Q: The target is the type IV pilus assembly protein PilL from Desulfofervidus auxilii, and the binder is an antibody Fv.

Target sequence: MRKRWLCLTFIGIMLFFLTHTGFTHGHYYFNGKVNAISKGYINVSGKDFYITQDCRVAIHKKVNGAFFENPASLRDIKIGDWVTVKVIGNLVTEILIERYKR

Starting Fv: VH: EVQLLESGGGLVQPGGSLRLSCAASGFTFSDYDMSWVRQAPGKGLELVSDILSKKKSGATYYSDSVKDRFTISRDDSKNTLYLQMNSLRAEDTAVYYCTVSRNDAMAYWGQGTLVTVSS VL: DIQLTQSPSSLSASVGDRVTITCRASQSLDTDPIIQLHWYQQKPGKAPKLLIYRVSNLQSGVPSRFSGSGSGTDFTLTISSLQPEDFATYYCQHTEVIWSTFGGGTKVEIK

Backbone model:
Amino acid sequence: MRKRWLCLTFIGIMLFFLTHTGFTHGHYYFNGKVNAISKGYINVSGKDFYITQDCRVAIHKKVNGAFFENPASLRDIKIGDWVTVKVIGNLVTEILIERYKR
Amino acid sequence: EVQLLESGGGLVQPGGSLRLSCAASGFTFSDYDMSWVRQAPGKGLELVSDILSKKKSGATYYSDSVKDRFTISRDDSKNTLYLQMNSLRAEDTAVYYCTVSRNDAMAYWGQGTLVTVSS
Amino acid sequence: DIQLTQSPSSLSASVGDRVTITCRASQSLDTDPIIQLHWYQQKPGKAPKLLIYRVSNLQSGVPSRFSGSGSGTDFTLTISSLQPEDFATYYCQHTEVIWSTFGGGTKVEIK
């Protein structure tokens, strides 16, 4: 009976930590398929983002089994590309085009 | 009908400031991206700054030549676009046009306001 | 950034002539979902006026003697029969995701 009480207390502490570790950092990464791109705007897997002026763009691709990252521009992004975006709020500061994925 | 009227141009010394205004009518102002385009005497067209519609979070963009000196803003309740110009230089001397984009082209232009930066 | 080079920088032509103005992009635009290349007319002392948007679409109120075409890096504005009111400078423009660039302009003079 004491062991079950300690388990419930431990579960309660874990839930408390989970709720308190939900703080957002200054940025996060989001990965998905480009559904649309236009002036200052990109939709990635149904989520709307807005592109900052200094947004860095790169291509991440696989050649002969090796991965490498080449500088790119927003023009290199096509509808249907897979991308990883670096996000602050809903603002995108970095787009990595994943040319080793579909 | 779409109308754009710029004002606030004039003669200013280097290092001075001016604020341009563009009064707009004939369209739902908050739905459209807007720009400032300038033309130095006898020269071509140069994009100065963009401001996107409210639904695009009003994101702003600047030419490298004006970045950190100029500030674009809009007041959707007054249908007015602004350009705050600080630390003005002789090379900022130009006619400044207000524009509205449709189909990602600058479909409507104001008549322009002249800014002269001279000692 | 995409740079646009217009040629010629100026030309002289007679009323009734066919005039062709070229805009060359520093990179191919064929991979864009919609090619955002536009043409403007500016008469002396006046604001620019949109003529053609997205390569070949005529803006409302623009005479049918104006046409646009092109792909890849090369785009053209054609005036099929030059009129006295077509004396102006013509600019191409490309709209990118976060910026727009203008060509240097082509001045059309009547002989």
């Amino acid at each position: 009976m004491r062991k079950r009480w300690l388990c419930l207390t431990f579960i309660g502490i874990m839930l408390f930590f989970l709720t308190h570790t939900g703080f957002t950092h200054g940025h996060y990464y989001f990965n998905g398929k480009v559904n649309a791109i236009s002036k200052g705007y990109i939709n990635v897997s149904g989520k709307d983002f807005y592109i900052t002026q200094d947004c860095r763009v790169a291509i991440h691709k696989k050649v002969n089994g090796a991965f490498f990252e080449n500088p790119a521009s927003l023009r290199d992004i096509k509808i249907g590309d897979w991308v990883t975006v670096k996000v602050i709020g809903n603002l995108v500061t970095e787009i990595l085009i994943e040319r080793y994925k579909r | 009908e779409v109308q754009l009227l710029e004002s606030g141009g004039g003669l200013v010394q280097p290092g001075g400031s001016l604020r341009l205004s563009c009064a707009a009518s004939g369209f739902t102002f908050s739905d459209y991206d807007m720009s400032w385009v300038r033309q130095a005497p006898g020269k071509g067209l140069e994009l100065v700054s963009d401001i996107l519609s409210k639904k695009k979070s009003g994101a702003t963009y600047y030419s490298d030549s004006v970045k950190d000196r100029f500030t674009i803003s809009r007041d959707d309740s007054k249908n007015t676009l602004y350009l705050q110009m600080n630390s003005l230089r002789a090379e900022d001397t130009a006619v400044y046009y207000c524009t509205v984009s449709r189909n990602d082209a600058m479909a409507y232009w104001g008549q322009g306001t002249l800014v002269t930066v001279s000692s | 950034d995409i740079q646009l080079t217009q040629s010629p920088s100026s030309l002289s032509a007679s009323v009734g002539d066919r005039v062709t103005i070229t805009c060359r992009a520093s990179q191919s635009l064929d991979t864009d979902p919609i090619i955002q290349l536009h043409w403007y007319q500016q008469k002396p002392g006046k604001a620019p006026k949109l003529l053609i948007y997205r390569v070949s679409n005529l803006q409302s109120g623009v005479p049918s003697r104006f046409s646009g075409s092109g792909s890849g890096t090369d785009f053209t504005l054609t005036i099929s029969s030059l009129q006295p009111e077509d004396f102006a400078t013509y600019y191409c423009q490309h709209t990118e995701v976060i910026w727009s660039t203008f060509g240097g302009g082509t001045k059309v003079e009547i002989k």

Where do they meet?

A: The site is mostly loops, including K39, G40 and I51 to D54, with I37, S38, Y50 and L91 on strands and L74 and R75 in a helix. The heavy chain faces K39 and Y50 to D54, while the light chain reaches I37, L74 and R75. All structures and binding outcomes here are computed, not measured.

Antibody residues carry H: or L: for heavy or light and are numbered sequentially along each chain; target residues have no prefix. Each trial is compared with the parent, the best design so far.

Q: Does H:S57E, in CDR-H2, damage binding?

A: No, predicted binding improves greatly, and this becomes the parent. Serine only grazes Y50 and N90, whereas glutamate lies against Y50, probably helped by its longer reach. Elsewhere, H:Y61 gains contact with K39, and L:V97 with S38.

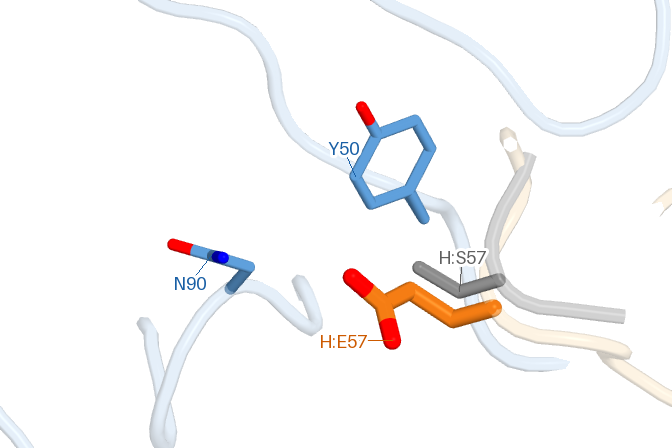
H:S57E, with the old side chain gray, the new one orange, and target residues Y50 and N90 blue. Only one of the repeated predictions is pictured each time, with dashes for its possible hydrogen bonds; the text counts only contacts that most of the models share.

Q: Can L:I98L, in CDR-L3, be regarded as beneficial?

A: No, it is predicted to be detrimental, so isoleucine stays. Both isomers rest against I51, Q53 and L74, and the contacts alone don't explain the loss.

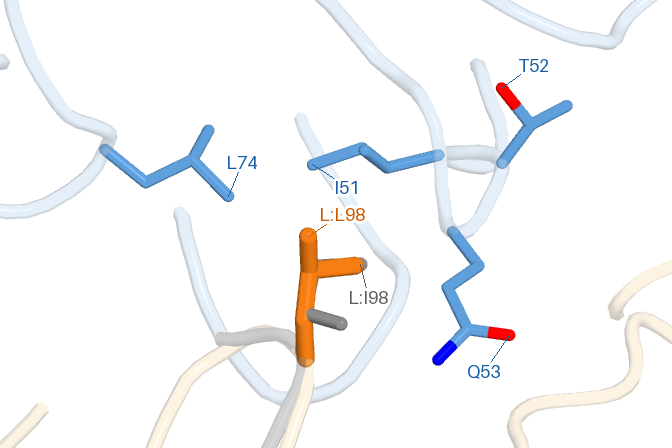
L:I98L beside target residues I51, T52, Q53 and L74.

Q: What is the verdict on H:K55L, in CDR-H2?

A: Unfavourable: modelled binding goes down. The backbone hydrogen bond to Y50 survives, so the cost may come from putting a hydrophobic side chain where a polar one is more comfortable.

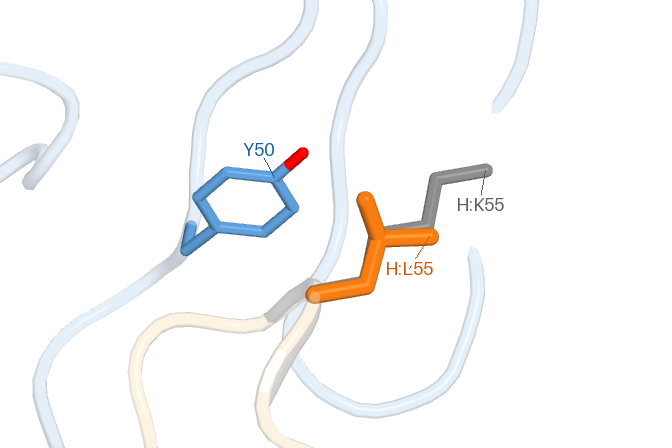
H:K55L near target Y50, with the old binder overlaid on the new pose.

Q: I need a binder at least as good as the parent. Does L:V97N, in CDR-L3, clear that bar?

A: No, it is predicted to fall far short. Valine nestles against I37, S38 and L74, and its backbone hydrogen-bonds to that of G40. The asparagine variant cannot be placed reliably, so its contacts are unknown. A polar amide plausibly suits this largely hydrophobic patch poorly.

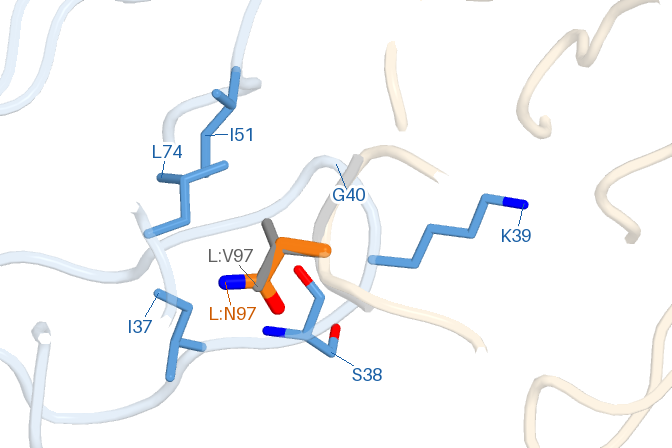
L:V97N with nearby target residues, including I37, S38, G40 and L74.

Q: Briefly, what does H:K55E do to binding?

A: Essentially nothing in the prediction, and the parent keeps lysine. Glutamate preserves the backbone hydrogen bond to Y50. Since charge reversal is tolerated and leucine is not, polarity seems to matter more than the sign of the charge.

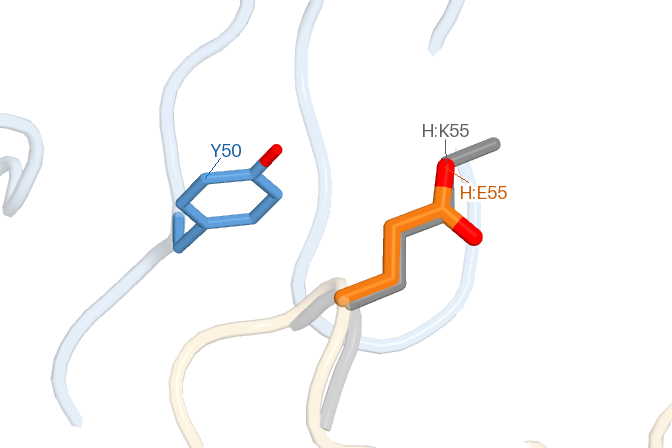
H:K55E beside target Y50.

Q: Should I prioritize L:E96D, in CDR-L3, when choosing binders to make?

A: Yes, expected binding rises, and it joins H:S57E in the parent. Glutamate only brushes K39 and R75, while aspartate forms a salt bridge with R75. The shorter side chain apparently positions the same charge better. L:I98 also gains a backbone hydrogen bond to K39, although L:S28 loses its own to R75.

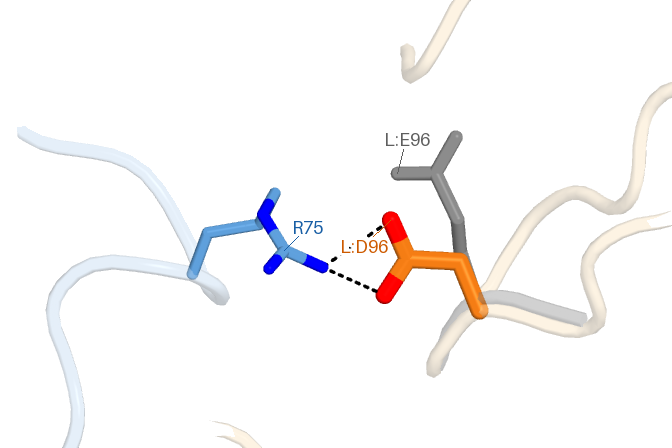
L:E96D near target R75, with the old binder overlaid on the new pose.

Q: On this new parent, does L:I98L harm binding?

A: It does; predicted binding suffers again. Leucine keeps the backbone bond to K39 and the contacts with I51, Q53 and L74, but L:T31 loses contact with K78. A setback in both backgrounds suggests that the side chain's branching matters.

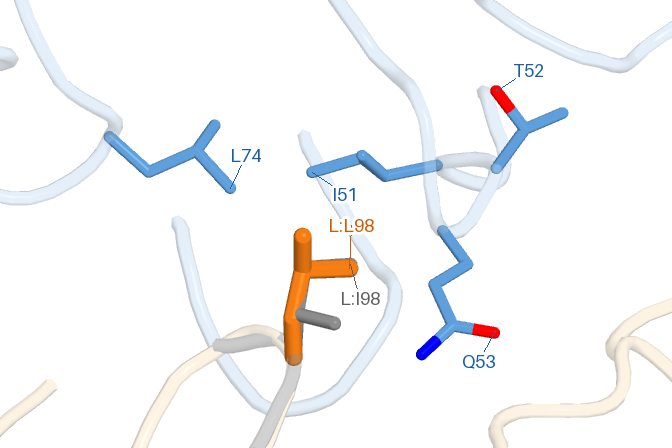
L:I98L amid target residues I51, T52, Q53 and L74.

Q: Could L:I98V count as an improvement?

A: No, it is computed to be detrimental. Valine still meets Q53 and L74, but loses the contact with I51 and the backbone bond to K39. It branches like isoleucine but is a carbon smaller, so this position appears to need both isoleucine's shape and its reach.

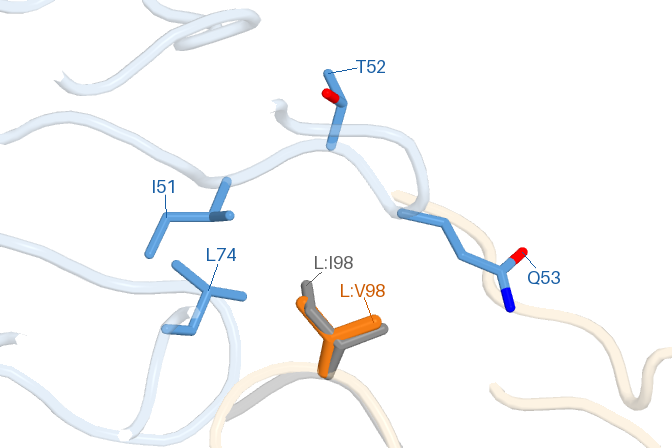
L:I98V with target residues I51, T52, Q53 and L74.

Q: How would you judge H:E57G?

A: Very unfavourably: predicted binding drops sharply. In the current parent, glutamate lies against Y50 and L91 and hydrogen-bonds to N90, whereas glycine hardly reaches Y50. K39 also loses its hydrogen bonds with H:K56 and L:I98 and its contact with H:Y61. The glutamate may therefore help seat both chains.

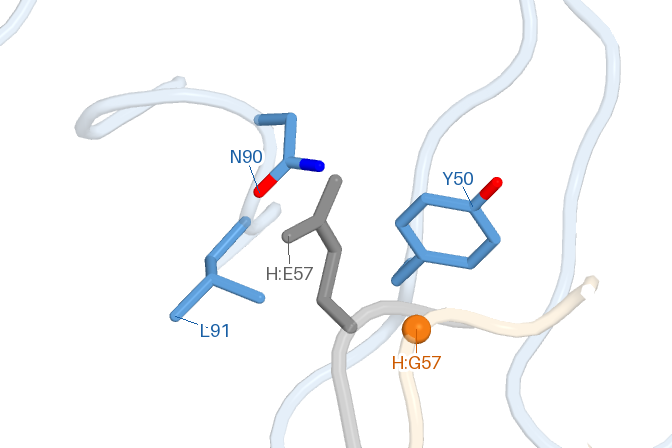
H:E57G beside target residues Y50, N90 and L91.

Q: Is L:P33A, in CDR-L1, at least as good as the parent?

A: Yes, it roughly matches it in the prediction, though it is not carried forward. Proline touches I37 and I79, while alanine makes no consistent contact with the target. Those hydrophobic contacts seem to contribute little.

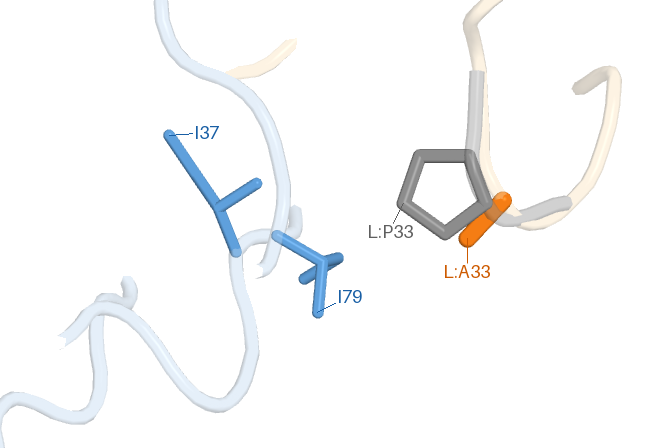
L:P33A near target residues I37 and I79.

Q: In short, how does L:D96N affect binding?

A: It is predicted to impair it severely. Aspartate pairs with R75, and with asparagine no dependable binding arrangement emerges. The two are nearly the same size, which points to the lost charge. Taken with the earlier glutamate, this suggests that both charge and length count.

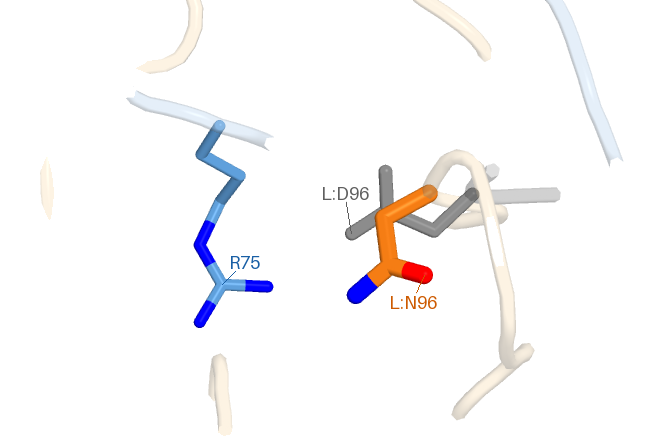
L:D96N beside target R75.

Q: Does H:K55I deserve priority?

A: No, move it down the list, as expected binding falls steeply. Isoleucine leans on Y50 in place of the backbone hydrogen bond, and the antibody shifts. H:K56 now meets G40, H:A59 meets Q53, and the H:T60 backbone bonds to Q53. In exchange, H:E57 leaves Y50, and H:Y61 loses both K39 and its bond to the I51 backbone. A hydrophobic side chain that branches next to the backbone may disturb this loop more than leucine does.

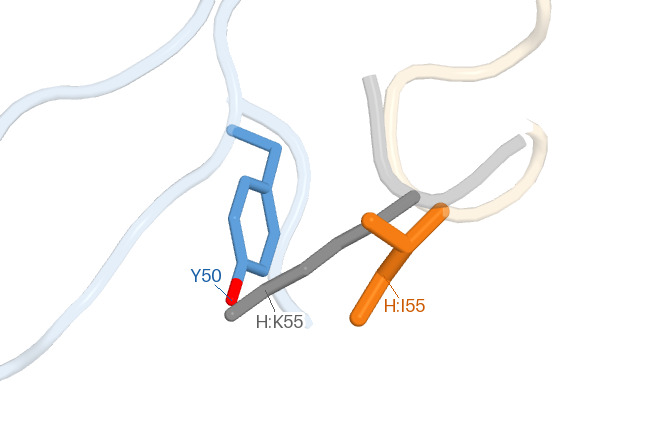
H:K55I near target Y50, with the old binder overlaid on the new pose.

Q: Is H:K56R, in CDR-H2, damaging?

A: Yes, modelled binding suffers badly. Lysine lies along Y50 and hydrogen-bonds to the K39 backbone, but the arginine variant gives no trustworthy complex. The charge is unchanged, so the bulkier guanidinium group may not fit where lysine's amine does.

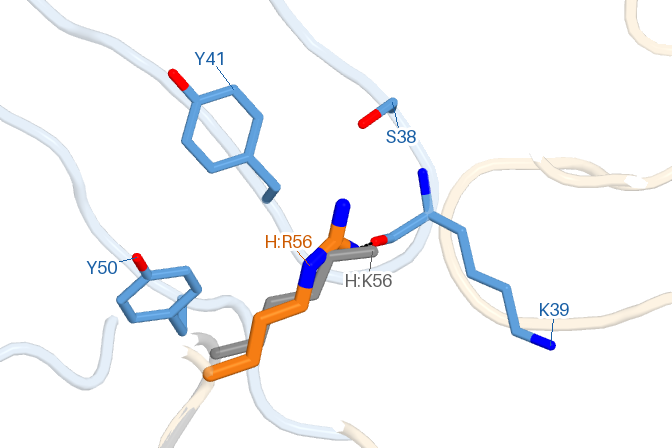
H:K56R among target residues S38, K39, Y41 and Y50.

Q: Would you call H:A59V, in CDR-H2, beneficial?

A: Yes, it is predicted to help, and it enters the parent. Alanine has no lasting contact with the target, while valine lightly touches Y50, I51, T52 and L91. It may fill a little spare space, though such faint contacts make that explanation tentative.

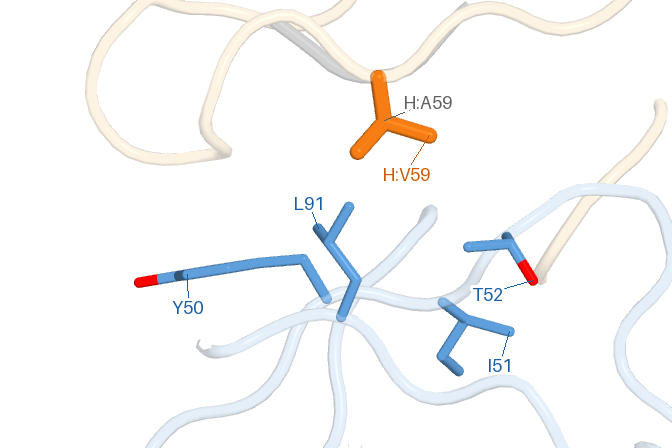
H:A59V beside target residues Y50, I51, T52 and L91.

Q: What verdict does L:S28I, in CDR-L1, get?

A: Neutral: computed binding is flat, and serine stays. Serine only skims R75 in this parent, while the isoleucine variant makes a backbone hydrogen bond to it. That bond seems dispensable, since it also disappears during the gain from L:E96D.

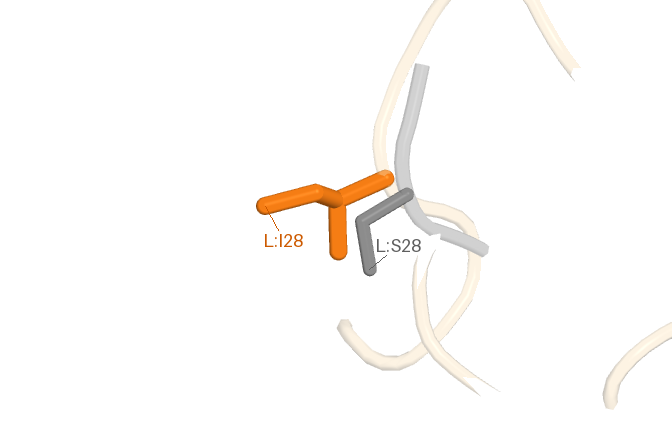
L:S28I, with no target residue close enough to be drawn.

Q: Which design comes out best overall?

A: The one combining H:S57E, H:A59V and L:E96D. It is predicted to bind far better than the starting Fv, and its interface is modelled with confidence.

Final Fv: VH: EVQLLESGGGLVQPGGSLRLSCAASGFTFSDYDMSWVRQAPGKGLELVSDILSKKKEGVTYYSDSVKDRFTISRDDSKNTLYLQMNSLRAEDTAVYYCTVSRNDAMAYWGQGTLVTVSS VL: DIQLTQSPSSLSASVGDRVTITCRASQSLDTDPIIQLHWYQQKPGKAPKLLIYRVSNLQSGVPSRFSGSGSGTDFTLTISSLQPEDFATYYCQHTDVIWSTFGGGTKVEIK

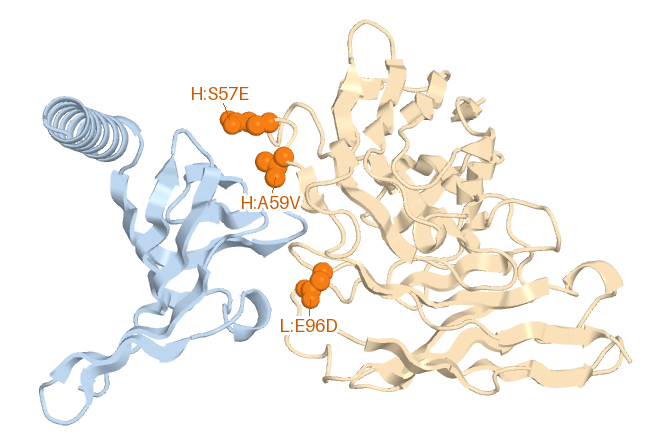
The whole final complex, with the target pale blue, the binder pale orange and the side chains that differ from the start as orange spheres.

Q: What does this target want from a binder?

A: The predictions favor an interface carried by CDR-H2 and CDR-L3. Around Y50, they prefer H:E57 reaching toward N90 and L91, H:K56 bonding to the K39 backbone, and the modest hydrophobic bulk of H:V59. Position H:55 does best with a long polar side chain of either charge.

In CDR-L3, they favor the short acid L:D96 facing R75, hydrophobic L:V97 against I37 and L74, and L:I98 spanning I51, Q53 and L74. L:S28 and L:P33 look more forgiving. The final model also retains salt bridges from H:D50 to K39, H:K67 to D54 and L:D32 to R75, along with contacts from framework H:Y61, though no trial tests those positions.

The predictions argue against leucine or isoleucine at H:55, glycine at H:57, and asparagine at L:96 or L:97. They also warn against assuming that a conservative mutation is safe, since arginine at H:56 and leucine or valine at L:98 all lower expected binding.